# Interface mutations in a minibinder against a Cro/C1-type helix-turn-helix domain protein

The target was a Cro/C1-type helix-turn-helix domain protein.

Target sequence: MHNRLAEFRHISGLSQEDLAKVTGVSVAYIRKIESTKAKTNVTINIAYKLAKYFNTDIETLFELDLDNYR

Starting binder sequence: MSELEYLIRFLERLEKRVRSPAKRRLLEMLQEVLRALRDRRSKKEVKRLIREFEREWRRSGKLSKTFDDFADDFADFFREEIKKMKD

Folding the sequences together gives this model.
Amino acid sequence: MHNRLAEFRHISGLSQEDLAKVTGVSVAYIRKIESTKAKTNVTINIAYKLAKYFNTDIETLFELDLDNYR
Amino acid sequence: MSELEYLIRFLERLEKRVRSPAKRRLLEMLQEVLRALRDRRSKKEVKRLIREFEREWRRSGKLSKTFDDFADDFADFFREEIKKMKD
């Protein structure tokens, strides 16, 4: 029910600002995505950019389940 | 791989895990649009496929907020891709 963005970012040794620079996603949006208290729908474009950077699948990074997607 | 191919593969994986027949059909229709874009089919044909998806989505009624937001996001993505095609 939570995305793994912070986990992937930590493994890579990046700050939120670093991740914003390398992906082109705003730091404010990255902070919003990583908040476990926010019900944030990540757009497909942003999901792709982040998943591509980490060389992983969108559904792996965001634990997507369309019958119960959070 | 290309963004379009990545998204096609993503939708293929999701379709296998989704139980609702209505959601599965809509995911198949999204894949058809992406394949038409990847294969550089005419702008007219791509627009037709998008309209068919939107018609079927309306016929399905409310599926779930999560799925409807997901479908809407792809509709927005398609609108941007259409802008890239020659008039």
């Amino acid at each position: 029910m939570h995305n793994r963005l912070a986990e992937f970012r930590h493994i890579s040794g990046l700050s939120q600002e670093d991740l914003a620079k390398v992906t082109g996603v705003s730091v404010a949006y990255i902070r919003k995505i990583e908040s476990t208290k926010a019900k944030t729908n990540v757009t497909i474009n942003i999901a792709y950019k982040l998943a591509k950077y980490f060389n992983t699948d969108i559904e792996t990074l965001f634990e997507l389940d369309l019958d119960n997607y959070r | 791989m290309s963004e379009l191919e990545y998204l096609i593969r993503f939708l293929e994986r999701l379709e296998k895990r989704v139980r609702s027949p209505a959601k599965r059909r809509l995911l198949e229709m999204l894949q058809e649009v992406l394949r038409a874009l990847r294969d550089r089919r005419s702008k007219k044909e791509v627009k037709r496929l998008i309209r068919e998806f939107e018609r079927e989505w309306r016929r399905s009624g409310k599926l779930s907020k999560t799925f409807d937001d997901f479908a809407d996001d792809f509709a927005d993505f398609f609108r941007e891709e259409i802008k890239k095609m020659k008039d």

All structures and effects on binding were computed from predictions of the interface, and none was measured.

## The helix 1 face and its surroundings

The first step introduced F10→A + K23→L. Binder F10 had rested against target I58, E59 and L64, while K23 on helix 2 had hydrogen-bonded to the target's L66 backbone. The variant was predicted to engage the target far less strongly than the starting design, which remained the current lead. It could not be placed reliably on the target. Losing either the aromatic packing or the hydrogen bond could have been responsible.

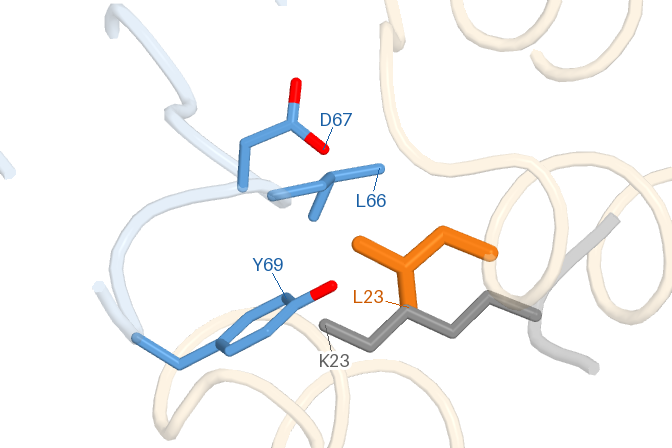
K23→L near target L66, D67 and Y69, with the old side chain gray, the new one orange and target residues blue. Only one of the repeated predictions is pictured each time, with dashes for its possible hydrogen bonds; only those that persist from model to model count as bonds in the text.

E3→D + L7→Y changed helix 1 residues that had touched target Y48 and I44, respectively. In the model, this binder bound more weakly than the current lead. D3 retained target Y48 and Y7 reached both target residues, but binder F77 lost target I44. The bulky tyrosine may have crowded that patch, although the shorter acid could also have contributed.

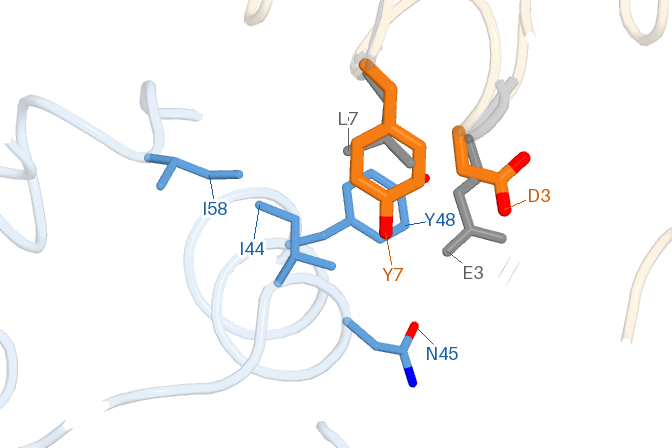
L7→Y and E3→D beside target I44, N45, Y48 and I58.

F10→S + D73→A replaced the ring against target I58, E59 and L64, along with a helix 4 aspartate that had contacted target T43 and I44 and hydrogen-bonded to the latter's backbone. Compared with the current lead, the binder showed a predicted loss of affinity. S10 only grazed target E59, while A73 kept nonpolar contact with target I44. Binder E3 gained a hydrogen bond to target N45 and binder L14 reached target E59, apparently too little to make up for the ring.

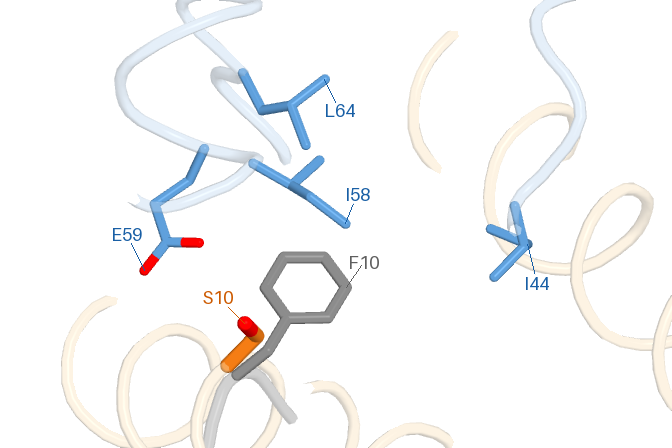
F10→S with target I44, I58, E59 and L64.

F10→N + T66→R altered the same ring and a helix 4 threonine with no consistent target contact. The binder was computed to underperform the current lead by a wide margin, and no dependable bound arrangement emerged. A polar amide probably suited target I58 and L64 poorly, though the arginine's effect was not isolated.

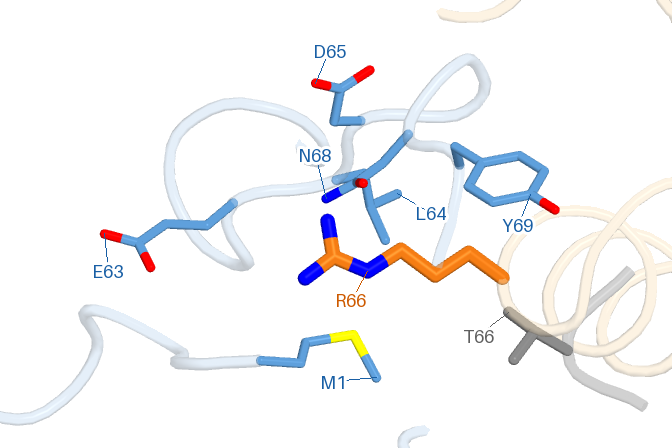
T66→R near target E63, L64, D65, N68 and Y69.

The next step was Y6→D + R13→E. Binder Y6 had lain against target Y48 and I58 and hydrogen-bonded to the backbone of target T56 and I58. Binder R13 had formed salt bridges with target D57 and E59. The predicted verdict for binding was severe impairment, and the binder's placement became uncertain. Both mutations brought negative charge near an acidic patch, so repulsion plausibly compounded the loss of the original side chains.

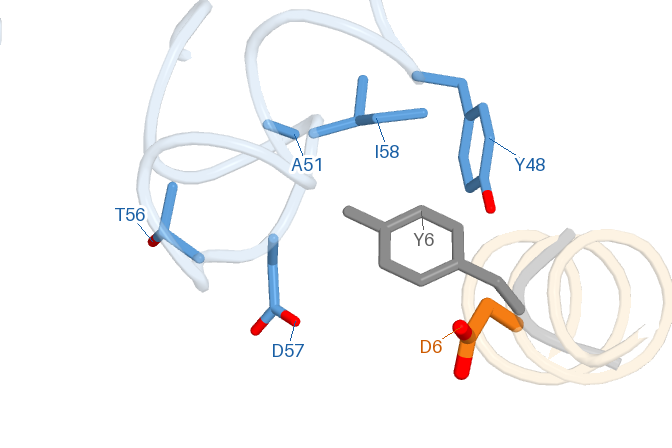
Y6→D laid onto the earlier design's pose, with target Y48, T56, D57 and I58.

E3→K + V18→T changed a glutamate against target Y48 and a loop valine against target L66. This variant was predicted to engage the target more strongly than the current lead did, and both mutations were carried forward. K3 kept target Y48 and hydrogen-bonded to target N45, whereas T18 only brushed target L66 and D67. Lysine can lay its long chain along a ring while donating a hydrogen bond, a plausible source of the gain, but neither mutation was tested alone.

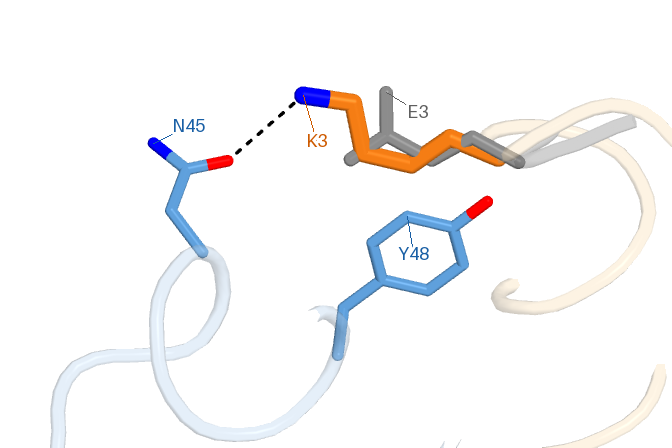
E3→K beside target N45 and Y48.

## Helix 4 and the hydrophobic contacts

R17→I + F70→Y replaced an arginine in faint contact with target E59, L64 and D67, and a helix 4 ring seated on target L64 and L66. As modelled, this binder bound more weakly than the current lead. I17 made no lasting contact, and Y70 touched target N41 and L64 but lost target L66. The hydroxyl may have shifted the ring, and removing a positive charge near target acids may also have hurt.

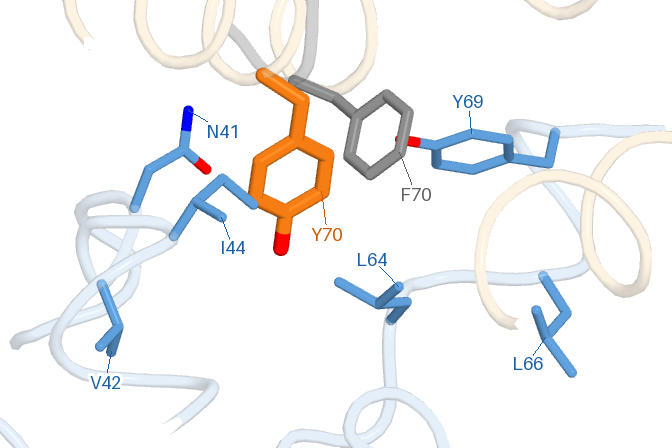
F70→Y with target N41, L64 and L66.

M1→V + F74→T changed the binder's first residue, which had skimmed target Y48 and K52, and a helix 4 ring against target I44. Relative to the current lead, the binder showed a large loss of predicted affinity. V1 grazed only target K52, and T74 still met target I44. Binder L7 gained target Y48 and binder D69 hydrogen-bonded to target N41, while binder R13 lost its packing against target D57. Small, polar threonine probably buried the target's isoleucine less well.

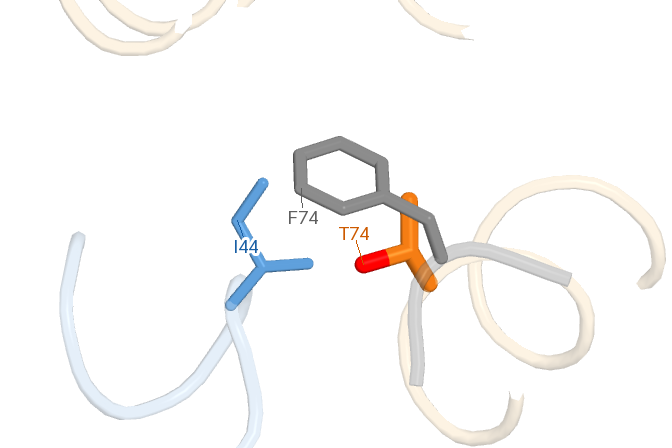
F74→T beside target I44.

T66→V + D73→A removed two polar groups from helix 4. T66 had lightly touched target L64, D65, L66, Y69 and R70, and D73 by then only skirted target V42, T43 and I44. The binder was predicted to outperform the current lead and replaced it. V66 stayed in light contact with target L64 to L66, A73 settled against target I44, and binder L14 gained target E59. Nonpolar side chains were perhaps easier to bury beside this hydrophobic surface, though each mutation's share remained unknown.

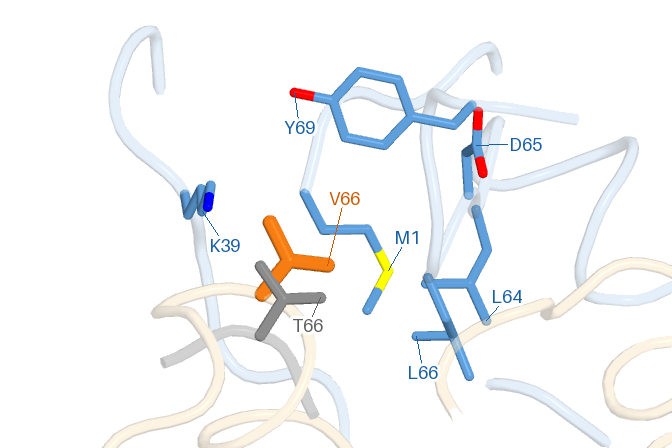
T66→V near target L64, D65, L66 and Y69.

F10→S + E54→I changed the ring against target I58, E59 and L64, plus a helix 3 glutamate without a regular target partner. The computed verdict against the current lead was impairment. S10 scarcely reached target E59 and I54 stayed out of contact, although binder K65 and target R70 gained a hydrogen bond between their backbones. A second loss with serine, now with a different companion mutation, implicated the missing ring.

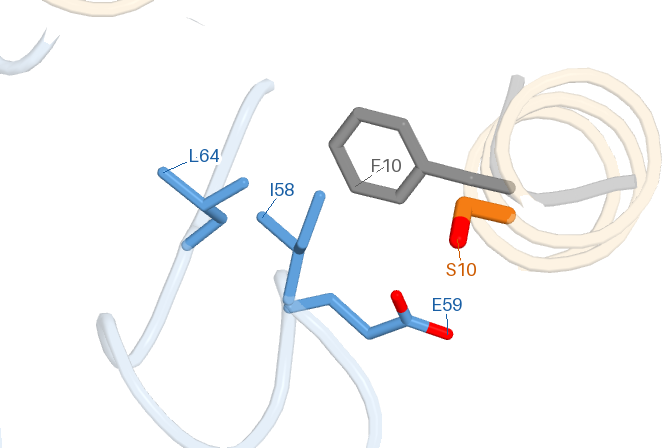
F10→S with target I58, E59 and L64.

## Around the target's L66–D67 loop

R19→K + F74→M altered a loop residue whose backbone had hydrogen-bonded to target D67, and a ring on target I44. The variant was expected to engage the target about as strongly as the current lead, which was retained. Both contacts survived. Binder V66 gained firm contact with target L66 and N68, while binder L14 lost target E59. The backbone bond apparently did not require arginine, and methionine likely supplied hydrophobic bulk that threonine had lacked.

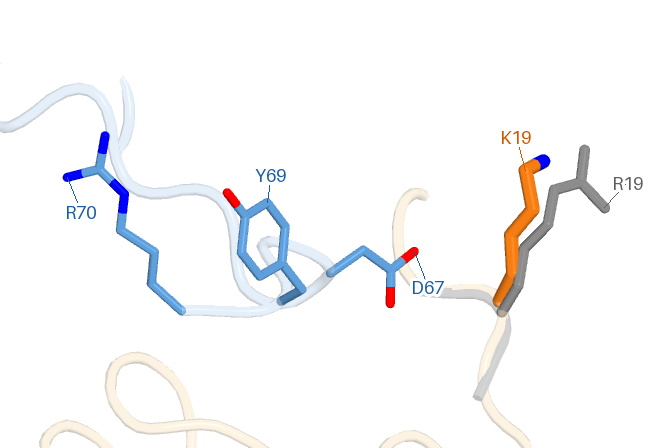
R19→K near target D67, Y69 and R70.

R19→Y + K23→F replaced that same arginine and the lysine bonded to the target's L66 backbone. In the prediction, this binder bound much more weakly than the current lead. Y19 preserved the backbone bond to target D67, while F23 leaned on target L66 and D67 without a hydrogen bond. Like leucine earlier, phenylalanine offered no side-chain donor. That deficit, or the removal of two positive charges near target D67, could have caused the decline.

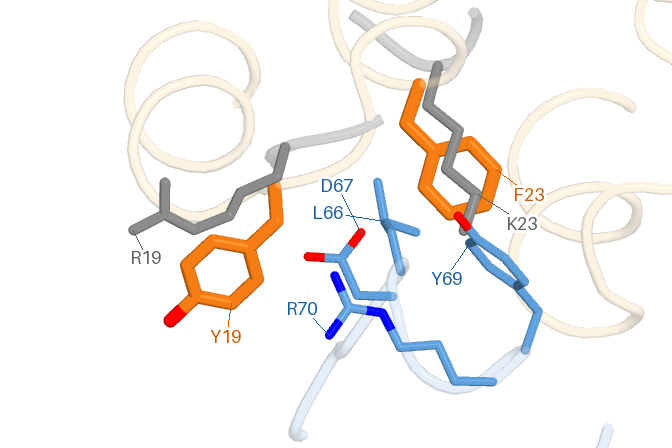
K23→F and R19→Y beside target L66, D67, Y69 and R70.

## The target's D57–E59 patch and its flanks

R13→I + F77→Y changed the arginine paired with target D57 and E59, and a helix 4 ring against target I44 and N45. Compared with the current lead, the binder showed a steep drop in modelled affinity. I13 had no stable target contact, whereas Y77 kept both partners. The lost salt bridges were the likelier cause, although a cost from the new hydroxyl could not be excluded.

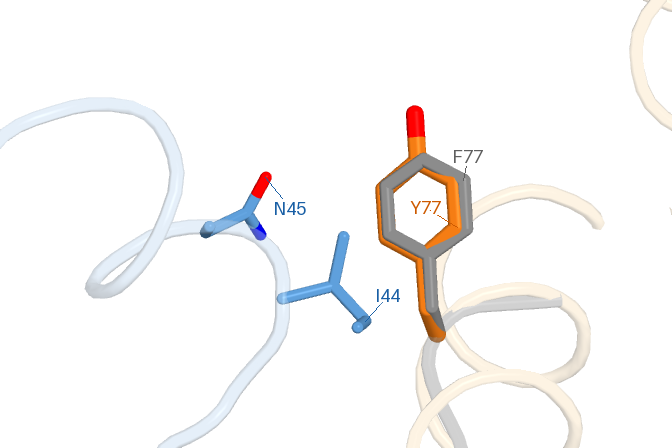
F77→Y beside target I44 and N45.

F10→Y + A73→L enlarged the ring against target I58, E59 and L64 and the alanine against target I44. The binder was predicted to fall far short of the current lead. L73 kept its partner, but Y10 lost target L64. Target E59 also lost its salt bridge to binder R13 and its contact with binder L14. The hydroxyl may have disturbed a closely fitted site, with leucine's added bulk a possible second factor.

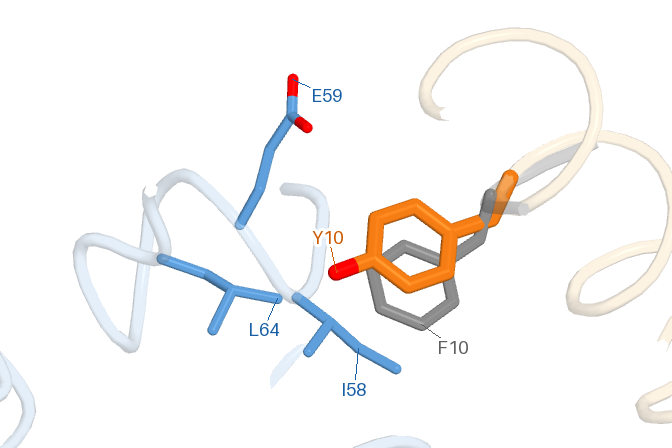
F10→Y with target I58, E59 and L64.

M1→Q + F70→Y replaced a methionine that had grazed target Y48 and the ring spanning target L64 and L66. With these mutations, predicted binding was impaired relative to the current lead. Q1 made no persistent contact and Y70 held only target L64. Binder R17 gained a hydrogen bond to that residue's backbone, while binder L14 lost target E59. Both Y70 variants had given up the ring's contact with target L66, suggesting that phenylalanine fitted the leucine pair better.

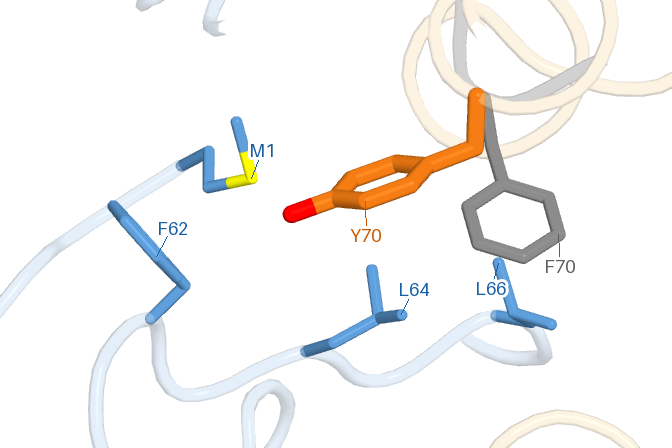
F70→Y with target F62, L64 and L66.

K3→M + R13→E changed the lysine at target N45 and Y48 and the arginine bridging target D57 and E59. The variant was computed to engage the target far less strongly than the current lead did. M3 touched target I44, N45 and Y48 but lacked the hydrogen bond, and E13 fell out of contact. Repulsion from the target's acids was a likely contributor, consistent with the earlier E13 variant.

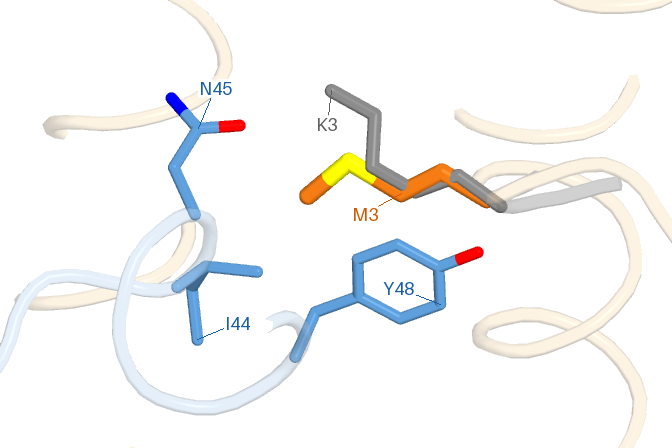
K3→M beside target I44, N45 and Y48.

F10→Y + T18→K altered the ring against target I58, E59 and L64 and the loop threonine that had brushed target L66 and D67. This binder was predicted to bind far more weakly than the current lead. Y10 hydrogen-bonded to the target's E59 backbone but again lost target L64, and K18 only skimmed target D67. Also lost were binder R13's salt bridge to target E59, binder R19's bond to target D67 and binder L27's contact with target L66. The losses shared by both Y10 variants implicated the hydroxyl, while K18 may have unsettled the loop.

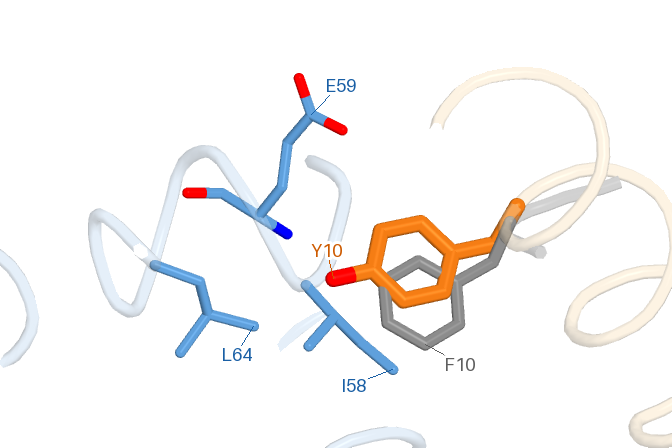
F10→Y beside target I58, E59 and L64.

## The whole interface

The best design carried E3→K + V18→T + T66→V + D73→A. It was predicted to bind far better than the starting design, with a confidently modelled interface.

Final binder sequence: MSKLEYLIRFLERLEKRTRSPAKRRLLEMLQEVLRALRDRRSKKEVKRLIREFEREWRRSGKLSKVFDDFADAFADFFREEIKKMKD

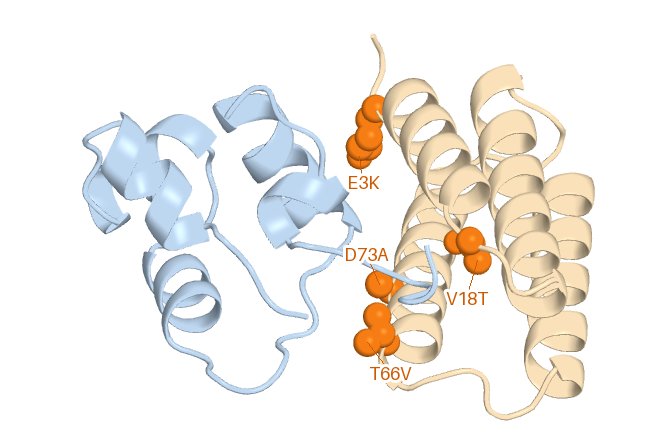
The final complex, with the target pale blue, the binder pale orange and side chains that differ from the start as orange spheres.

The predictions favored a hydrophobic center bordered by specific polar contacts. On binder helix 1, they favored phenylalanine at 10 against target I58 and L64, arginine at 13 for target D57 and E59, and tyrosine at 6 for both packing and backbone hydrogen bonds. Binder L7, A73, F74 and F77 surrounded target I44, with methionine apparently tolerated at 74. Binder L14, L27, F67 and F70 covered target L66, with V66 nearby. At the edges, binder K3 and K23 donated hydrogen bonds to target N45 and the target's L66 backbone, and the backbone of binder R19 held target D67.

The predictions disfavored binders with small or polar residues at 10, threonine at 74, tyrosine at 7, 10 or 70, a nonpolar residue at 13 or 23, or acids facing the target's D57–E59 patch. Because the mutations came in pairs, these preferences remained inferences, best supported at binder positions 10 and 13, where every replacement accompanied weaker predicted binding.